# Minibinder edits against a DUF6457 domain-containing protein

The target is a DUF6457 domain-containing protein from Micrococcales.

Target sequence: MGGCPRAGPPPGRGCGTGARRHPGRQQEATMTNLERWVDALASDLDLDPEVVDIGALLDLARDAAHGIERPAAPLTTFVAGYVAGLAAHDGSGRTVQDVLDRTAELALAWTPEPELPGTAAQAETQD

Starting minibinder: SDKKKEILKALLEAAKGNPEIYETAKKIIDNIDDDDDDDDDITLIIISFLLGTIIGEKIYKKLKS

Modelled complex:
């Protein structure tokens, strides 16, 4: 049964011993303080840890802050979480990543205010 | 900044109709490090997402009944 690495290929990356190939726990066992905080929260909330992709969340927040405005970052992530929580159970097949991706697209496409010095009149008569 | 904390409070008030979500969100918000401003934005974003996820899950289960 010695099917696993011998001297040929660099063995440090072999089956299950390669802490470098499995991004899960080898992804820097010393997760950032932020990642540890999120893991603690997810555990306390009984949420699937996979619903919290810190990198994707921060990217979405950045997209919202830049595409809409800075206060939109927490609001947009809240709405994305809300939709993701619905989608987890509604049988749609949408993943959290699908929701985050779509939300980021909308944020980046958002036009914060179609204003020109004169075009306020064009948007105009909104009274 | 102050606007972010106000948004967090608003989210917590929205969860008030669901005691489980409210207590959980309050626990999370109480764990925000107010002494360290650098983490406020990131913490707010993560808490907003988690709170939304919990509320969405609860809402869906309620609609199914």
């Amino acid at each position: 049964m010695g099917g696993c690495p011998r001297a040929g290929p660099p063995p440090g990356r072999g089956c299950g011993t390669g802490a470098r190939r499995h991004p899960g726990r080898q992804q820097e066992a010393t997760m950032t303080n932020l990642e540890r905080w999120v893991d603690a929260l997810a555990s306390d909330l009984d949420l699937d840890p996979e619903v919290v992709d810190i990198g994707a969340l921060l990217d979405l927040a950045r997209d919202a802050a830049h595409g809409i405005e800075r206060p939109a970052a927490p609001l947009t992530t809240f709405v994305a979480g809300y939709v993701a929580g619905l989608a987890a159970h509604d049988g749609s097949g949408r993943t959290v990543q699908d929701v985050l991706d779509r939300t980021a697209e909308l944020a980046l496409a958002w036009t914060p205010e179609p204003e020109l010095p004169g075009t306020a009149a064009q948007a105009e008569t909104q009274d | 900044s102050d606007k972010k904390k106000e948004i967090l409070k608003a989210l917590l008030e929205a969860a008030k109709g669901n005691p489980e979500i409210y207590e959980t969100a309050k626990k999370i918000i109480d764990n925000i490090d107010d002494d360290d401003d650098d983490d406020d934005d990131i913490t707010l974003i993560i808490i907003s997402f988690l709170l939304g996820t919990i509320i969405g899950e609860k809402i869906y289960k309620k609609l199914k009944s």

All structures and binding changes here are computational predictions, not experimental observations.

## Design 1: I42M

With I42M in the binder's third helix, predicted binding stays about the same. Methionine rests against target L34 and L58 as isoleucine does, suggesting that either greasy side chain suits this patch. Binder T43 loses contact with target W37, and the starting design remains the running best.

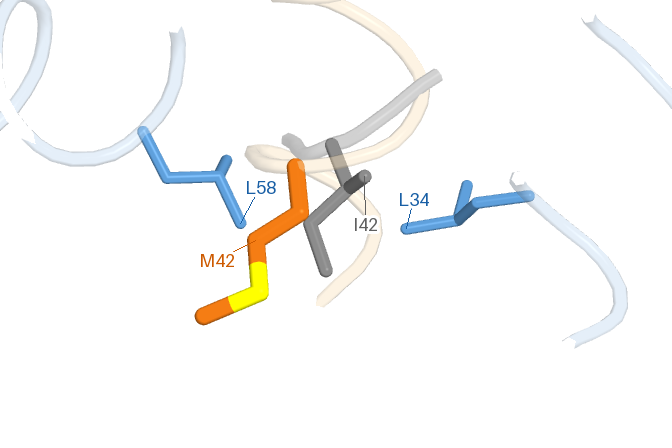
I42M beside target L34 and L58, with the old side chain in gray, the new one in orange and target residues in blue. Throughout, dashed lines are the polar contacts of just the one model drawn; the text follows the consensus of the predictions, so the two can differ.

## Design 2: I45R

I45R, also in helix 3, is predicted to bind more weakly. Isoleucine packs against target A61, A73 and T77 and makes a backbone hydrogen bond to T77. The arginine variant cannot be placed reliably on the target, perhaps because a long, charged side chain fits poorly among these small, uncharged residues. I45 stays.

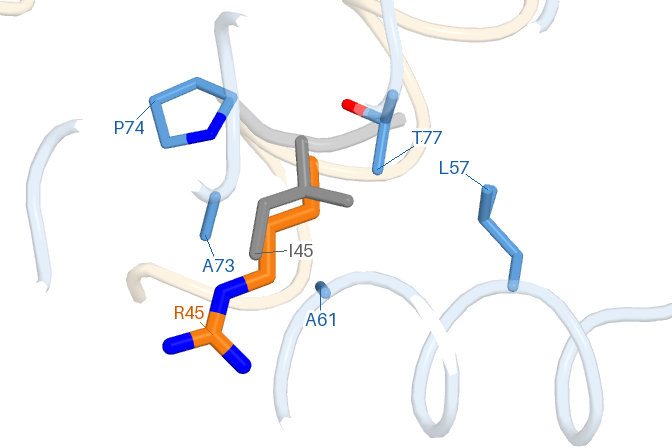
I45R with target L57, A61, A73, P74 and T77.

## Design 3: I28Y

The helix 2 edit I28Y leaves predicted binding essentially unchanged. Isoleucine touches target L41 and L45, while tyrosine keeps L41 and trades L45 for packing and a hydrogen bond with target D44. The polar gain may simply offset the hydrophobic loss, and the edit is set aside.

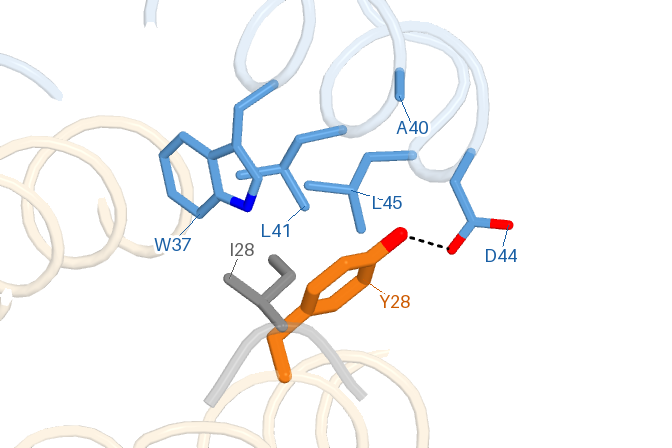
I28Y with target W37, A40, L41, D44 and L45.

## Design 4: L51M

L51M, in helix 3, is predicted to bind about as tightly as the running best. Both side chains lie against target F78, whose ring seems to accept either nonpolar partner. Binder F49 also reaches target V96, with no evident benefit, so L51 stays.

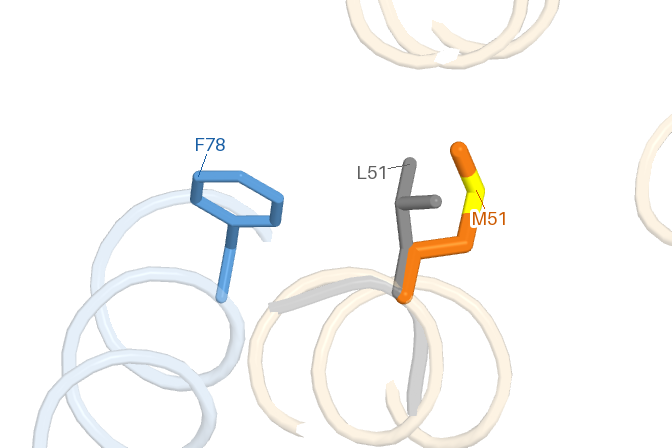
L51M next to target F78.

## Design 5: T53Y

The design with T53Y in helix 3 is predicted to bind more tightly. Threonine touches only target G81. Tyrosine gives up a hydrogen bond to that residue's backbone, but keeps the backbone-to-backbone bond and spreads across target L47, V51, G81, A84, G85 and A88. These glycines and alanines probably leave a hollow that a large ring can fill.

Elsewhere, binder F49 gains target V96 and binder I54 loses target L45. This design becomes the running best.

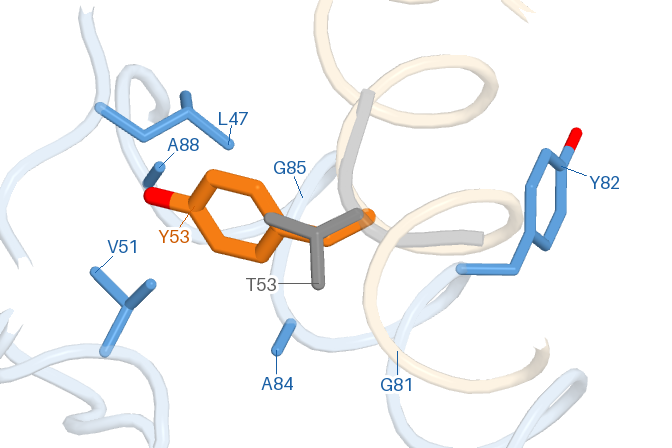
T53Y with target L47, V51, G81, Y82, A84, G85 and A88.

## Design 6: T43R

Adding T43R to helix 3 makes little difference to predicted binding. Arginine packs against target W37 as threonine does. It can lie along an aromatic ring, but shows no advantage here, and the running best stands.

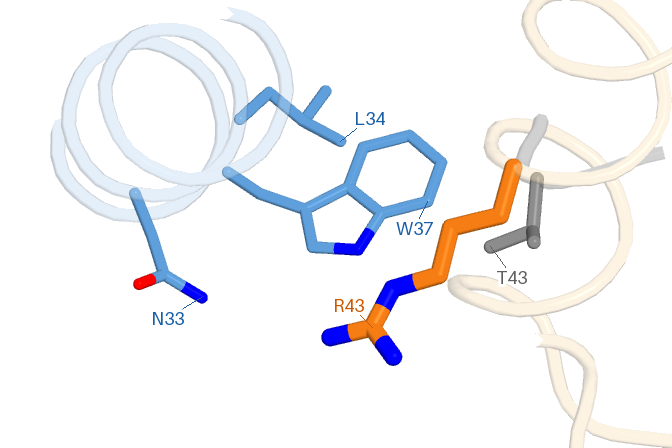
T43R with target N33, L34 and W37.

## Design 7: K3M, E20K, T43R, L51I

Together, K3M, E20K, T43R and L51I are predicted to bind much more tightly. In helix 1, K3 sits near the like charge of target R70, whereas M3 is neutral and packs against target P71. In helix 2, E20 has no consistent partner, whereas K20 touches target D44 and hydrogen-bonds to its backbone. In helix 3, R43 and I51 preserve the contacts with target W37 and F78, respectively.

Binder I7 also gains target P71, binder A14 gains target F78 and binder T24 gains target L41, while binder I28 loses target L45. Better charge matching is a plausible explanation, but no edit can be credited individually, and T43R alone has little effect. All four carry forward into the new running best.

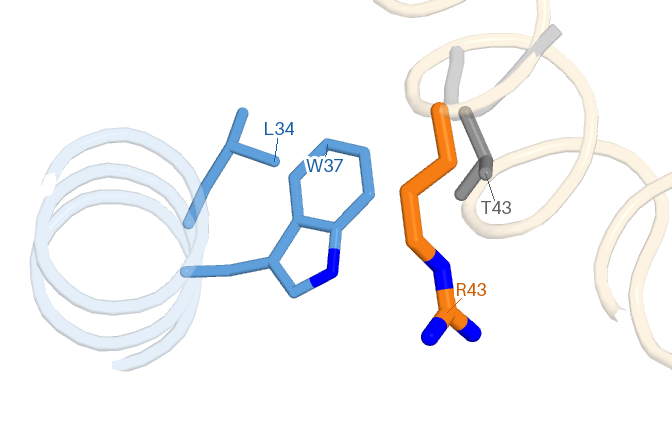
T43R, one of this design's edits, with target L34 and W37.

## Design 8: I46R, G52E, I55V, E57R

Combining I46R, G52E, I55V and E57R in helix 3 gives a design predicted to bind far more weakly. Its placement is too uncertain to assign new contacts. In the running best, I46 packs against target W37, V38 and I54, and G52 only grazes target F78, G81 and Y82. Binder I55 meets target F78 and Y82, and E57 hydrogen-bonds to target H89.

Burying charge at 46 or crowding the space at 52 could be costly, but the effects cannot be separated. None of the edits is kept.

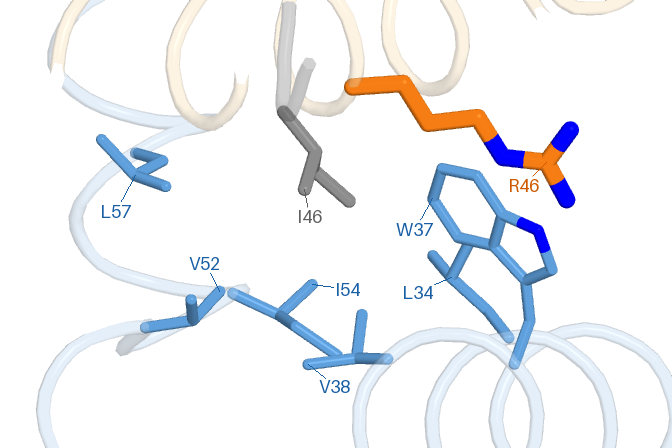
I46R, with the variant laid onto the earlier design's pose, beside target L34, W37, V38, V52, I54 and L57.

## Design 9: E57K

On its own, E57K in helix 3 is predicted to weaken binding. Glutamate packs against target G85 and H89 and hydrogen-bonds to the histidine, while lysine retains only G85. Binder K61 loses H89 too. The histidine appears to favor an acidic partner, which also fits the result for the design containing E57R. E57 stays.

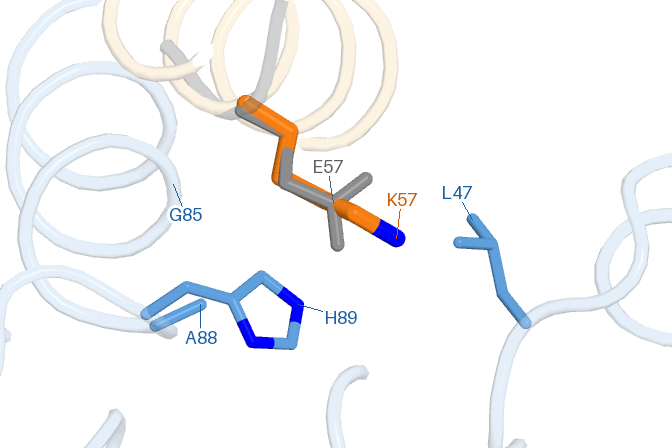
E57K with target L47, G85, A88 and H89.

## Design 10: I47V

Shortening a helix 3 side chain with I47V yields a design predicted to bind more weakly. Isoleucine only brushes target L41, while valine packs against target W37, so the local contacts do not explain the loss.

Changes farther away hint that the binder's helices shift. Binder I7 moves from target P71 to P74, and binder A14 leaves target F78. Binder K20 trades packing on target D44 for a salt bridge with target D46, and binder T24 gains a hydrogen bond to D44. The edit is dropped.

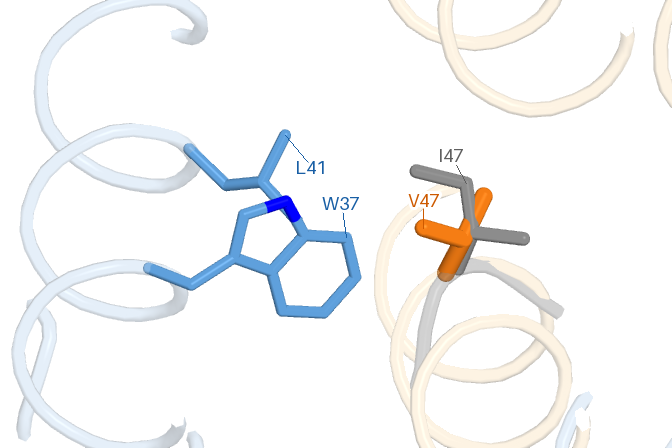
I47V with target W37 and L41.

## Design 11: I7E, A14V, F49I, L50H

With I7E and A14V in helix 1 and F49I and L50H in helix 3, the design is predicted to bind much more weakly. No dependable bound arrangement emerges. In the running best, I7 touches target P71, A14 touches target F78, and L50 touches target L41 and V52. F49 nestles among target L57, T77, A80, G81 and V96.

Losing that ring and putting polar groups against nonpolar surfaces could both hurt, though no single cause is isolated. All four edits are discarded.

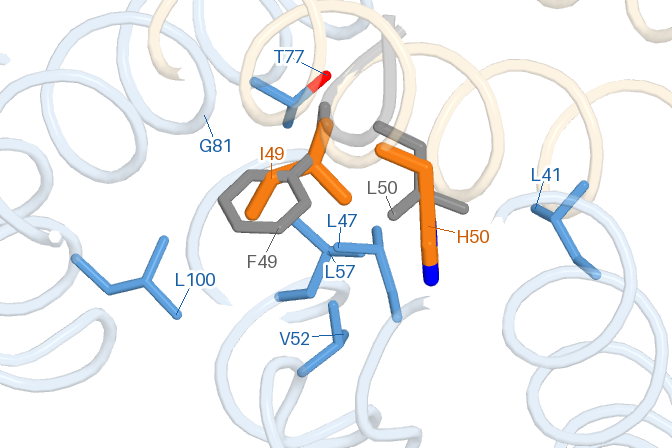
F49I and L50H with target L41, L47, V52, L57, T77, G81 and L100.

## Design 12: I21A

I21A, in helix 2, is predicted to loosen binding. Isoleucine packs against target L45, which alanine scarcely reaches, so hydrophobic bulk probably matters here. Binder I51 and I59 also lose target F78 and Y82, respectively, while binder I7 gains target P74. Binder K20 exchanges its hydrogen bond to the backbone of target D44 for a salt bridge with target D46. I21 stays.

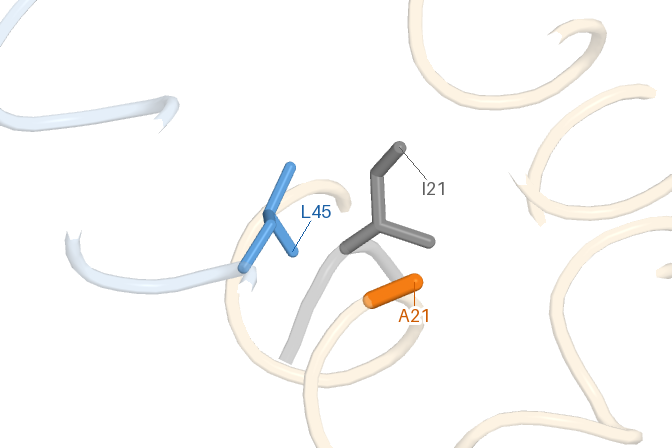
I21A beside target L45.

## Design 13: I21L

Predicted binding holds about steady with I21L. Leucine preserves the packing against target L45, suggesting that size matters more than branching at this position. Binder K20 gains a salt bridge with target D44, while binder A14 and K61 lose target F78 and H89, respectively. The running best is unchanged.

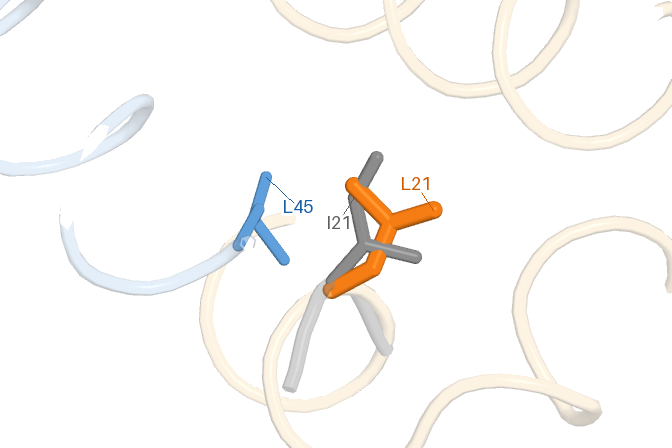
I21L beside target L45.

## Design 14: Y53R

Y53R is predicted to bind more weakly than the running best. Arginine keeps tyrosine's contacts with target L47, V51, G81 and A84, including the backbone bond to G81, but misses G85 and A88. A flexible, charged chain probably fills this hollow less well than a ring.

Binder E57 also loses its hydrogen bond to target H89, and binder I45 loses target A73 and P74. New contacts from binder I7 to target P74 and from binder G52 to the backbone of target Y82 apparently do not compensate. Y53 stays.

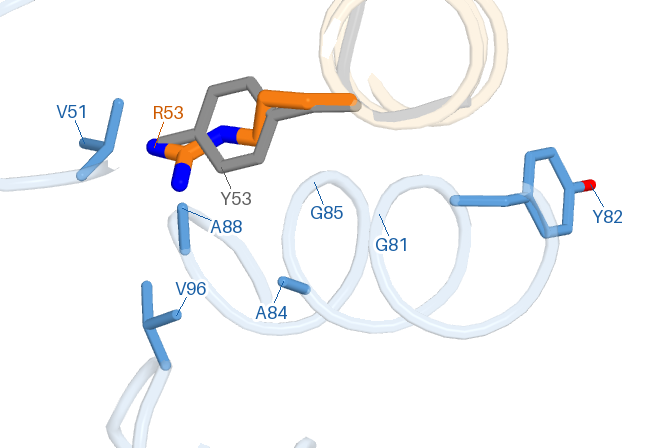
Y53R with target V51, G81, Y82, A84, G85, A88 and V96.

## Design 15: I59D

With I59D, late in helix 3, the binder is predicted to bind more tightly. Isoleucine only packs against target Y82, whereas aspartate keeps that contact and adds a hydrogen bond. A carboxylate is a good partner for a tyrosine hydroxyl, which may explain the gain. Although binder K61 loses target H89, this becomes the running best.

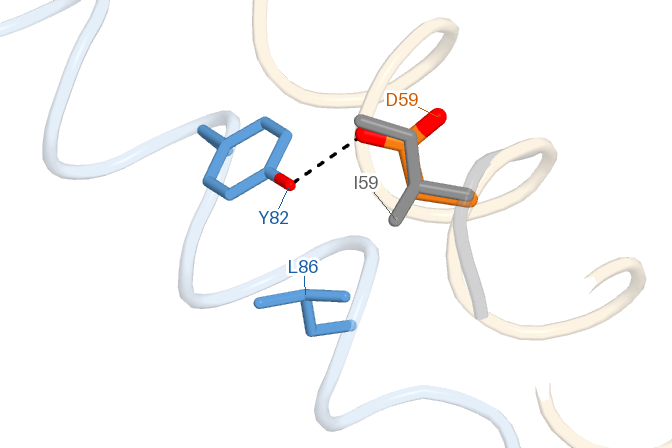
I59D with target Y82 and L86.

## Design 16: L44M

The helix 3 edit L44M is predicted to bind far more weakly. Leucine sits against target P74, while methionine makes only glancing contact, and binder I7 picks up target L75. Leucine's branched shape may fit the proline better, though these small changes do not fully explain so large a loss. L44 stays.

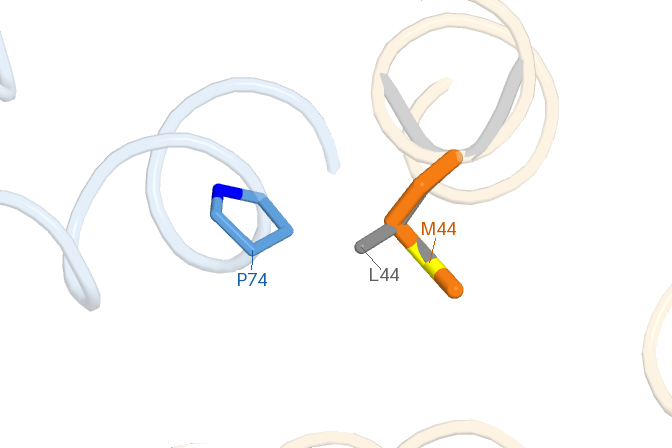
L44M next to target P74.

## Design 17: I21L, I42V, Y53N, I54V

The combination of I21L, I42V, Y53N and I54V is predicted to bind more weakly. L21 still meets target L45, and V42 still meets target L34 and L58. N53 adds a hydrogen bond to the backbone of target G81 but gives up the rest of tyrosine's broad footprint. V54 loses target L45 and hardly reaches target L47, while binder I7 gains target L75.

Reduced packing at 53 and 54 is a plausible cause, though neither edit is tested alone. The set is not kept.

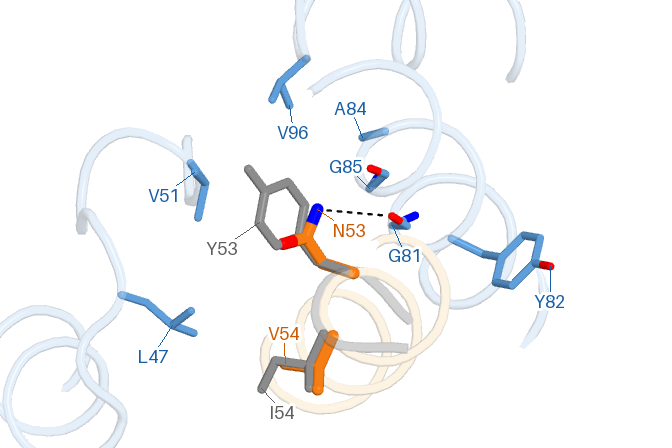
Y53N and I54V with target L47, V51, G81, Y82, A84, G85 and V96.

## The final design

Design 15 is the overall best, carrying K3M, E20K, T43R, L51I, T53Y and I59D. It is predicted to bind much more tightly than the starting design, and its interface is modelled with confidence.

Final sequence: SDMKKEILKALLEAAKGNPKIYETAKKIIDNIDDDDDDDDDIRLIIISFLIGYIIGEKDYKKLKS

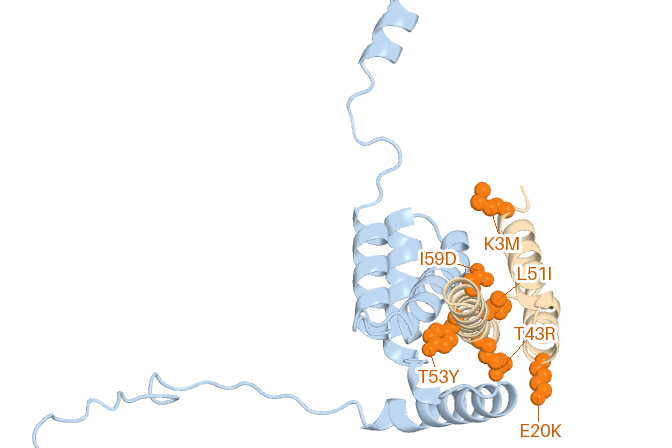
The whole final complex, with the target in pale blue, the binder in pale orange and side chains that differ from the start as orange spheres.

## What this target wants from a binder

The predictions favor a largely hydrophobic face on binder helix 3. It includes leucine at 44 against target P74, isoleucine at 45 by target A61, A73 and T77, and tyrosine at 53 over target G81, A84, G85 and A88. Binder I46, F49, L50, I54 and I55 complete this face, though they are changed only in combinations. Binder position 21 needs enough nonpolar bulk to reach target L45, while 28, 42, 43 and 51 tolerate the alternatives tried.

Toward the end of helix 3, the predictions favor acidic side chains that hydrogen-bond, with E57 meeting target H89 and D59 meeting target Y82. A neutral residue at binder position 3 and lysine at 20, near target D44, belong to a favored combination, with their separate contributions unknown.

The predictions argue against arginine at binder positions 45 and 53, lysine at 57, and trimming 21 to alanine. Even conservative edits call for care, since I47V is predicted to weaken binding and L44M to weaken it greatly.